# Nanobody variants against a Rhipicephalinae MD-2-related lipid-recognition protein

The target was an MD-2-related lipid-recognition domain-containing protein from Rhipicephalinae.

Target sequence: MTGEQDPTVQVTNVTIRNAKLGEKMTIDTAFKITEPLDADPVLYVSFARPDGTELQCPDYISHCELKLCEGTKIDELQLSREWHNKCPILAGDYTTHVSVRLLDMKSSEEFIGNGSVVVTFNIGNGGEIVDWVYFTVYVEE

Starting nanobody, numbered sequentially rather than by an antibody scheme: QLQLVESGGGLVQAGGSMRLSCAASRNVLKGTVGWHRQAPGKQRELVAKIWRELTHYADSVKGRFTISRDNTKNTVYLQMNSLKVEDTAVYYCAALNQYTFVYYWGQGTQVTVSS

Predicted complex (target, then binder):
């Protein structure tokens, strides 16, 4: 995990469950915010193979751009429950829950399939990178 | 093979401005791209980086330098204003693949700021 030197958002734990084709994978993240986020913060999610081949975002996760405040989509409302979908997001400790339905398809150059997938979170606030984190998920058949 | 080519360096007086360009032979500037610099006798340090429209700057250049991207030209720029003698260095463009953590580096361009 790498990011800013003293990042505003510090991920402290990631728990992944049910990473299996045709199933709903869940990602629970614990993180600490050290300064309030109040400039239209956004979570960007990216998927790739370990060799760096970029994969398409699944259509059902808001095109992999999730507003942390004032979002109107279901996945944005679920993500932002602990701060009630409102800015400023105050300094403190938080958890989030994200669900991704994995299509039952074999790995290809364009789609998430079985095997290792690198997931990257980039977090922006007011046009600045405030953190990014990555982790690898092994998707079962 | 991926090649990153820096251009725009040279000699400039303190207080002046200069713009560096980093052009890529392939569509690899979609990910994180950064400018690094190395002054004589010092370690290479990050100056600025960009991912999509999000940016980050080292404290020493914040407010003076601006990184930007032109996706139609597959080029990343570093606009350097209010230059100081301390900015003298070889400036390198780097593309970081955040999934493999492989850096692709350019050959560097010299920037010399005279008093």
């Amino acid at each position: 995990m790498t990011g800013e030197q003293d990042p505003t958002v510090q991920v402290t734990n990631v728990t992944i469950r049910n990473a299996k084709l045709g199933e709903k994978m869940t990602i629970d993240t614990a993180f600490k915010i050290t300064e309030p986020l109040d400039a239209d913060p956004v979570l960007y999610v990216s998927f790739a193979r370990p060799d760096g081949t970029e994969l398409q975002c699944p259509d059902y996760i808001s095109h992999c751009e999730l507003k942390l405040c004032e979002g109107t989509k279901i996945d944005e409302l679920q993500l932002s429950r602990e701060w009630h979908n409102k800015c400023p997001i105050l300094a403190g400790d938080y958890t989030t829950h994200v669900s991704v339905r994995l299509l039952d398809m074999k790995s290809s150059e364009e789609f998430i399939g079985n095997g290792s997938v690198v997931v990257t979170f980039n977090i922006g606030n007011g046009g600045e990178i405030v953190d990014w984190v990555y982790f690898t998920v092994y998707v079962e058949e | 093979q991926l090649q990153l080519v820096e251009s725009g360096g040279g000699l400039v007086q303190a207080g002046g401005s200069m713009r560096l360009s980093c052009a890529a032979s392939r569509n690899v500037l979609k990910g994180t791209v950064g400018w690094h610099r190395q002054a004589p006798g010092k370690q290479r340090e990050l100056v600025a980086k960009i991912w999509r429209e999000l940016t980050h700057y080292a404290d020493s250049v914040k407010g003076r330098f601006t990184i930007s991207r032109d996706n139609t030209k597959n080029t990343v720029y570093l606009q350097m204003n209010s230059l100081k003698v301390e900015d003298t260095a070889v400036y390198y463009c780097a593309a970081l693949n955040q999934y493999t953590f492989v850096y692709y580096w350019g050959q560097g361009t010299q920037v010399t700021v005279s008093s």

All structures and outcomes here were computed rather than measured, so each change in binding reflects how a variant's predicted interface was rated.

## Round 1: R52Y

R52Y, in CDR2, scored below the starting design and was dropped. It exchanged a flexible positive side chain for a neutral aromatic one, but neither nanobody could be placed reliably on the target, so there were no contacts to explain the difference.

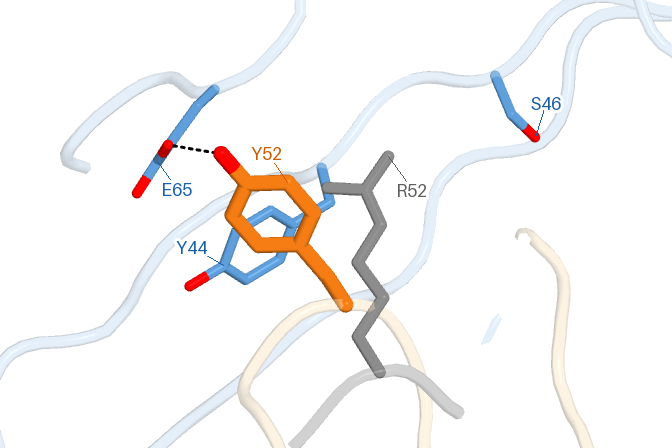
R52Y is shown with the old side chain in gray, the new one in orange, and target residues Y44, S46 and E65 in blue. Here and below, any dashes link polar atoms that lie close in one sampled model; only those that persist from model to model count as bonds in the text.

## Round 2: Y99F

Y99F, in CDR3, was predicted to improve binding and became the running best. The nanobody now adopted a well-defined pose, with F99 resting against target S46, F47, A48, V118 and T120. Only a hydroxyl had been removed, which suggests that this largely nonpolar patch had no room or no suitable partner for it.

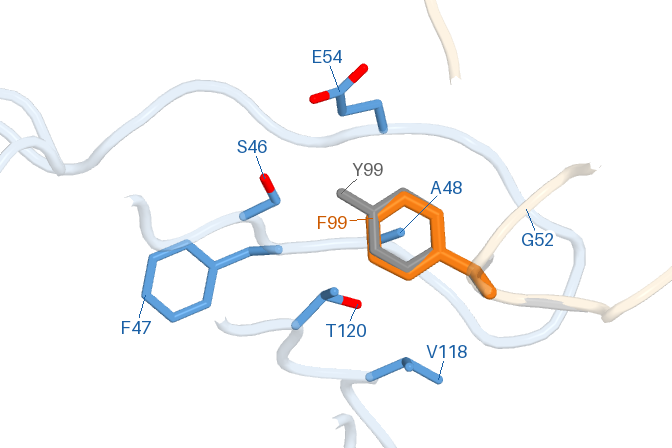
Y99F is shown with target residues including S46, F47, A48, V118 and T120.

## Round 3: R52K, T55Y and F99W

Combining R52K and T55Y in CDR2 with F99W in CDR3 gave a variant that scored below the running best, and none was kept. Beforehand, R52 formed a salt bridge with target E65, T55 made backbone-to-backbone hydrogen bonds with target G127 and I129, and F99 covered the patch around target A48.

Afterward, the pose was uncertain. Lysine may have reached the acid less well, or either new ring may have been too bulky, but these effects could not be separated.

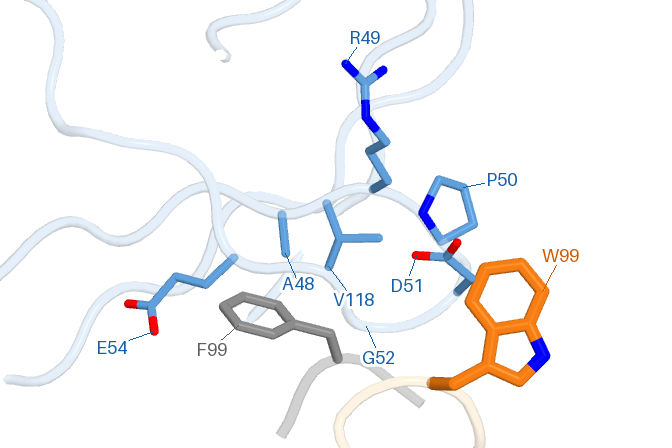
F99W is shown with the variant laid onto the earlier design's pose, beside target A48 through G52, E54 and V118.

## Round 4: F99H

On its own, F99H was predicted to impair binding, so phenylalanine stayed. F99 had lain across target S46 through A48, V118 and T120, whereas the histidine variant had no dependable placement. In this background, the smaller, more polar ring may have been a poorer anchor.

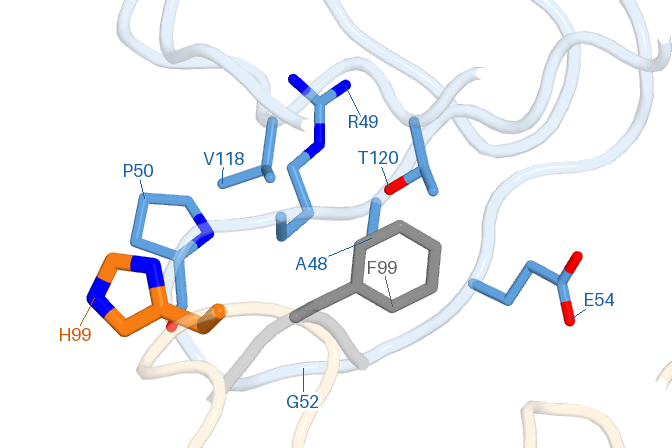
F99H appears with target residues including A48, G52, E54, V118 and T120.

## Round 5: W51Y

The CDR2 substitution W51Y scored below the running best and was discarded. W51 had leaned against target Y44 and N122, both in strands, and with tyrosine the docking became unreliable. The broad indole probably spanned those two residues better than a single ring could.

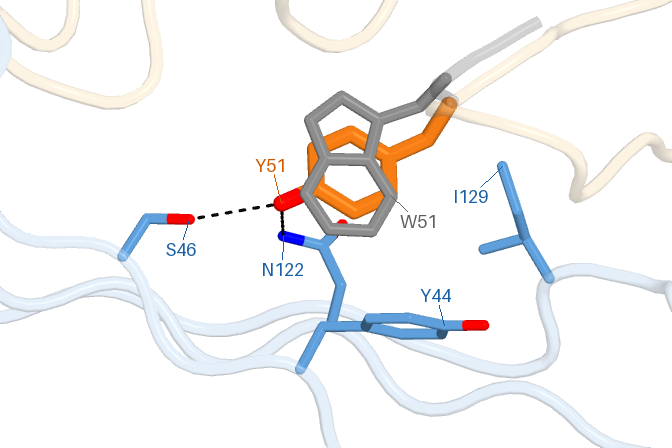
W51Y is drawn alongside target Y44, S46, N122 and I129.

## Round 6: Y103E

Y103E, toward the end of CDR3, scored above the running best and was carried forward with F99. The tyrosine had contacted target M1, while the glutamate had no consistent partner on the target. No new interaction explained the gain, although it suggests that the aromatic contact with the target's N-terminus was dispensable.

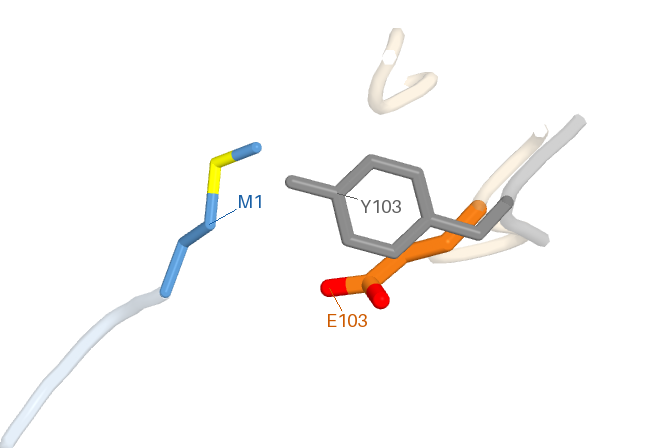
Y103E is shown near target M1.

## Round 7: E53D, L96I and F99H

Together, E53D in CDR2 and L96I and F99H in CDR3 were predicted to impair binding, leaving the running best unchanged. Binder position 53 only grazed target G127 with either acid. L96 had sat firmly against target W132, but isoleucine, which branches closer to the backbone, hardly reached it.

H99 retained only target A48, where F99 had also touched S46, F47, E54 and V118. Looser packing at both CDR3 positions was a plausible cause, though their shares were unknown.

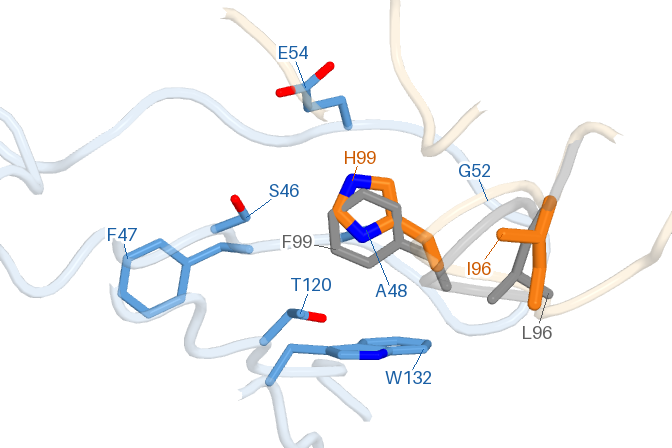
F99H and L96I appear with target residues including S46, A48, E54 and W132.

## Round 8: Q98V

Q98V, in CDR3, scored far below the running best and was not kept. Q98 had fitted against target T120 and W132 while hydrogen-bonding to target N122. With valine, no trustworthy pose emerged. Its short, branched side chain cannot make that hydrogen bond, so the loss of both reach and polarity may have mattered.

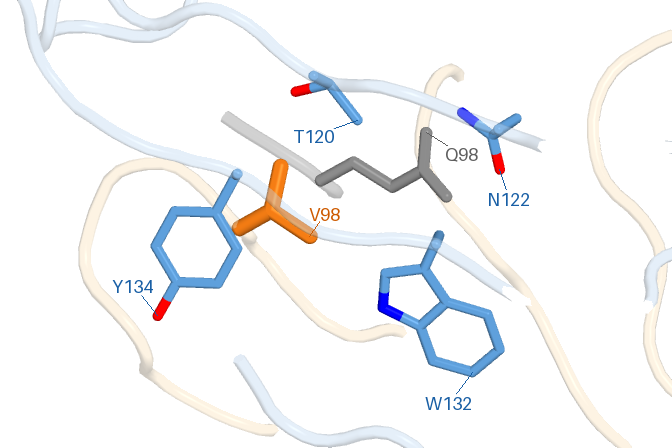
Q98V is shown with target T120, N122, W132 and Y134.

## Round 9: K49V, L54M and Q98M

K49V and L54M in CDR2, made with Q98M in CDR3, were predicted to impair binding severely, and all were dropped. In the running best, K49 lay against target I129, L54 nestled among target Y44, G124, G127 and I129, and Q98 bonded to target N122.

The variant could not be positioned with confidence. Methionine has roughly glutamine's length but lacks its amide, which fits a need for that group at binder position 98, although the CDR2 substitutions could also have been responsible.

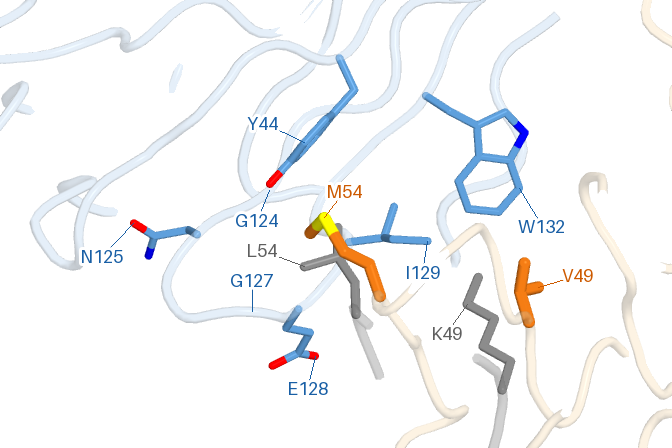
L54M and K49V are drawn with target residues including Y44, G124, G127 and I129.

## Round 10: Q98Y

With Q98Y, the design scored far below the running best, so glutamine remained. Like glutamine, tyrosine contacted target T120 and W132 and hydrogen-bonded to target N122, and it also pressed against that asparagine. Elsewhere, binder T100 lost its contact with target D51.

The local contacts did not explain so large a drop. Accommodating the longer, stiffer side chain may have disturbed the rest of CDR3.

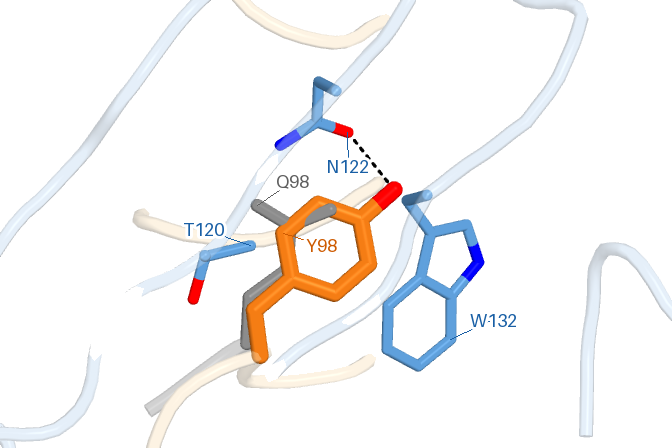
Q98Y appears beside target T120, N122 and W132.

## Round 11: K30S, H56K and F99H

The combination of K30S in CDR1, H56K in CDR2 and F99H in CDR3 was predicted to improve binding, and all three entered the running best. K30 had lacked a stable partner, whereas S30 touched target E54 and hydrogen-bonded to it. K56 brushed target I129, as histidine had, and also target Q5. H99 kept target A48 and E54 from phenylalanine's wider footprint. Elsewhere, binder H36 and A94 gained contact with target M1, and binder L96 with target T2.

Since F99H alone had scored lower in an earlier background, its effect may have depended on its neighbors, or the other substitutions may have outweighed its cost. The serine hydroxyl suited the acidic target E54, but K30S was never tested separately.

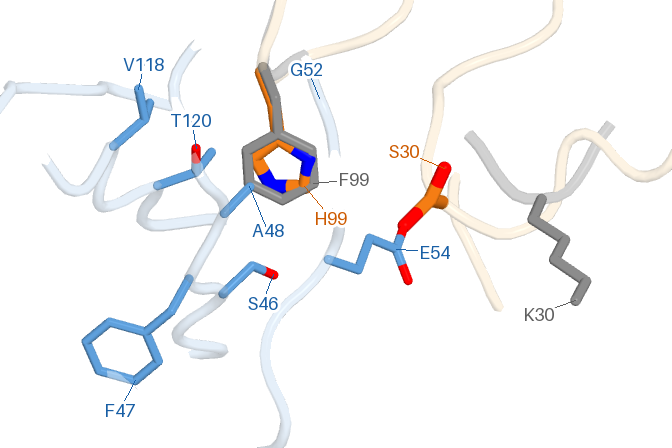
F99H and K30S are shown with target residues including A48, G52, E54 and T120.

## Round 12: L54F

L54F, in CDR2, scored below the running best and was set aside. Phenylalanine kept leucine's contacts with target Y44, G124, G127 and I129 and added E128. Binder W51 also reached target I129, binder R52 met target Y44, and binder Q98 gained a backbone hydrogen bond with target T120.

However, binder E53 lost its hydrogen bond to target Y44, and binder S30 lost its packing against target E54. The larger ring seemed to rearrange the interface, adding contacts worth less than those it displaced.

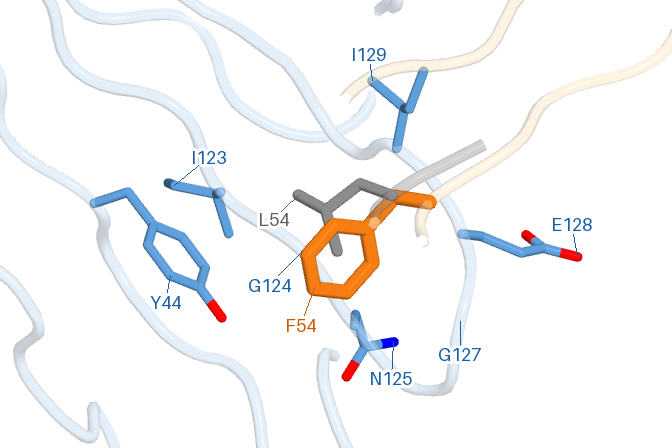
L54F is drawn among target residues including Y44, G124, G127, E128 and I129.

## Round 13: F101G

The CDR3 substitution F101G was predicted to improve binding and joined the running best. F101 had rested on target W132 and Y134, while glycine only skimmed Y134. Binder L96 also lost contact with target T2, and binder Q98 with target T120.

In exchange, binder N97 hydrogen-bonded to the backbone of target G52, binder H99 settled against that same glycine, and binder T100 gained a backbone hydrogen bond with target Y134. Removing the ring, or allowing glycine's wider range of backbone angles, probably let the loop seat itself better.

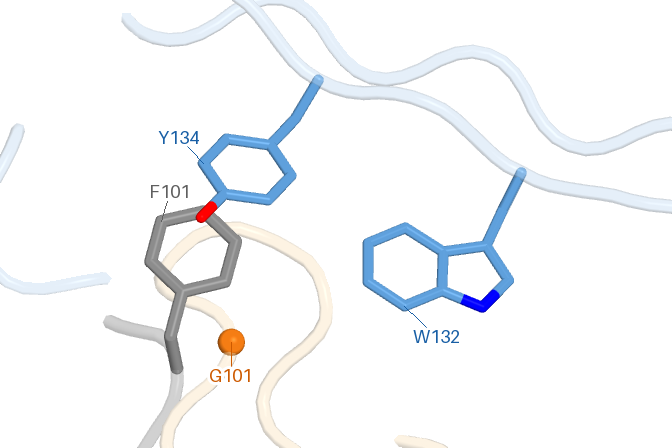
F101G is shown next to target W132 and Y134.

## Round 14: W51Y, Q98W and E103M

A variant carrying W51Y in CDR2 with Q98W and E103M in CDR3 scored far below the running best and was discarded. Y51 preserved the contacts with target Y44 and N122, and neither residue at binder position 103 engaged the target consistently. W98 lay against target A48 and V118, giving up glutamine's hydrogen bond to target N122 and its contact with W132.

The pose shifted. Binder R26 gained a hydrogen bond to the backbone of target D51, and binder L96 met target Y134, but binder N97 lost its bond to target G52, and binder H99 left target A48 and G52. Tryptophan may have displaced H99, although this round did not isolate it.

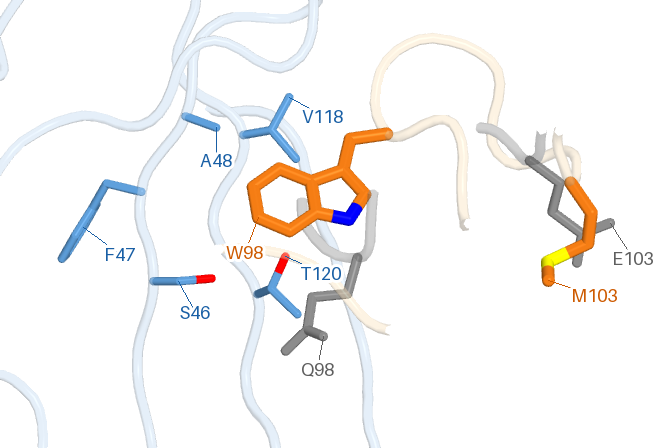
Q98W and E103M are shown with the old binder laid onto the new pose, beside target S46, F47, A48, V118 and T120.

## Round 15: L29A

L29A, in CDR1, scored about level with the running best, which kept its leucine. Neither side chain made lasting contact with the target, consistent with a position that contributed little to the interface.

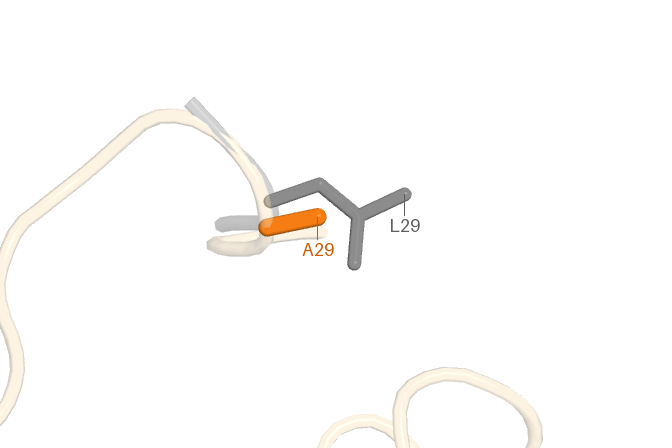
L29A is shown with no target residue close enough to be drawn.

## Round 16: K49F

K49F, in CDR2, was predicted to impair binding and was not retained. Phenylalanine maintained lysine's contact with target I129 and added target T2, but binder H99 lost touch with target G52. The rigid ring may have nudged the nanobody enough to loosen CDR3.

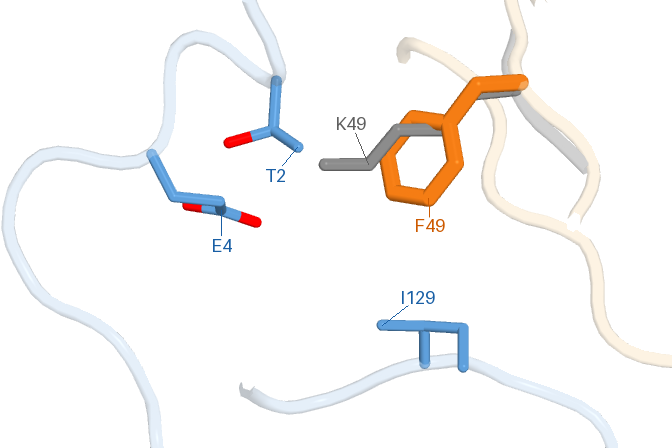
K49F appears with target T2, E4 and I129.

## Round 17: A95L

A95L, at the base of CDR3, scored far below the running best, so alanine stayed. Neither residue had a persistent target contact, yet binder R52 lost its salt bridge with target E54, and binder N97 and H99 both lost their interactions with target G52. The effect was presumably indirect, with the larger side chain crowding the nanobody's own structure and altering its loops.

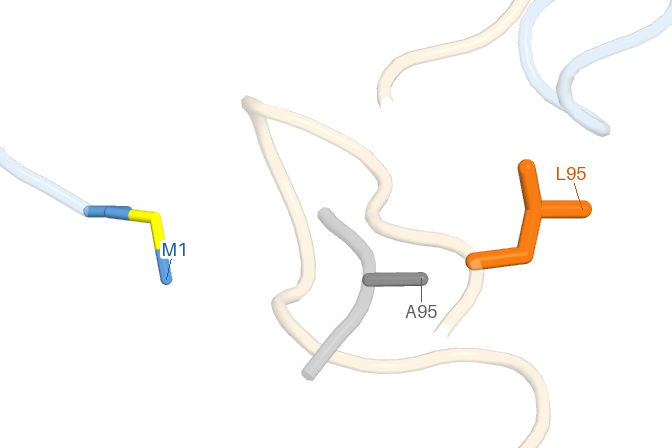
A95L is drawn with target M1.

## The best design and what the target favors

The best design overall came from round 13 and carried K30S, H56K, Y99H, F101G and Y103E relative to the start. It scored far above the starting nanobody, and its interface was predicted with confidence.

Final sequence: QLQLVESGGGLVQAGGSMRLSCAASRNVLSGTVGWHRQAPGKQRELVAKIWRELTKYADSVKGRFTISRDNTKNTVYLQMNSLKVEDTAVYYCAALNQHTGVEYWGQGTQVTVSS

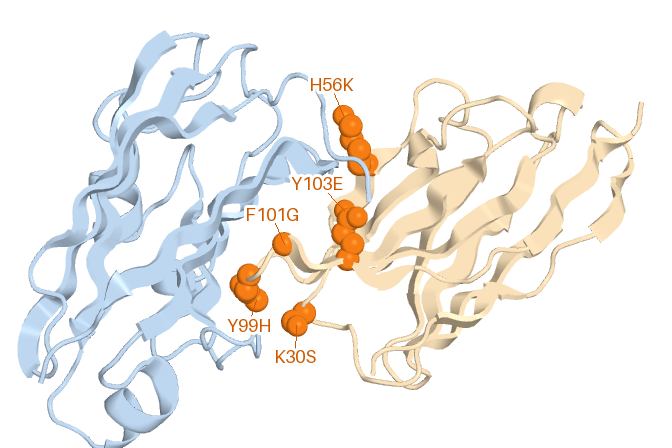
The final complex is shown with the target in pale blue, the binder in pale orange, and side chains that differ from the start as orange spheres.

In CDR2, the predictions favored a broad aromatic at W51, against target Y44 and N122, and a medium-sized aliphatic at L54, among target Y44, G124, G127 and I129. Binder T55 paired its backbone with target G127 and I129, while the flexible binder K49 lay against I129. Binder R52 supplied a positive charge for target E54, and binder E53 hydrogen-bonded to target Y44, despite sitting near the like-charged target E65.

In CDR3, they favored L96 against target W132 and, especially, glutamine at 98, whose slim amide side chain bonded to target N122. Binder position 99 suited a compact ring over target A48. Phenylalanine did better there at first, while histidine was retained only alongside S30 and K56, ultimately hydrogen-bonding to target E54 and T120. The small, polar S30 in CDR1 also bonded to target E54. Glycine at binder position 101 accompanied hydrogen bonds from binder N97 and T100 to target G52 and Y134, respectively, and glutamate was preferred to tyrosine at binder position 103.

The predictions argued against replacing binder Q98, shrinking W51, enlarging A95, or putting phenylalanine at 49 or 54. Added contacts at those last two positions came with losses elsewhere, so the favored side chains were those that left the surrounding packing and hydrogen bonds intact.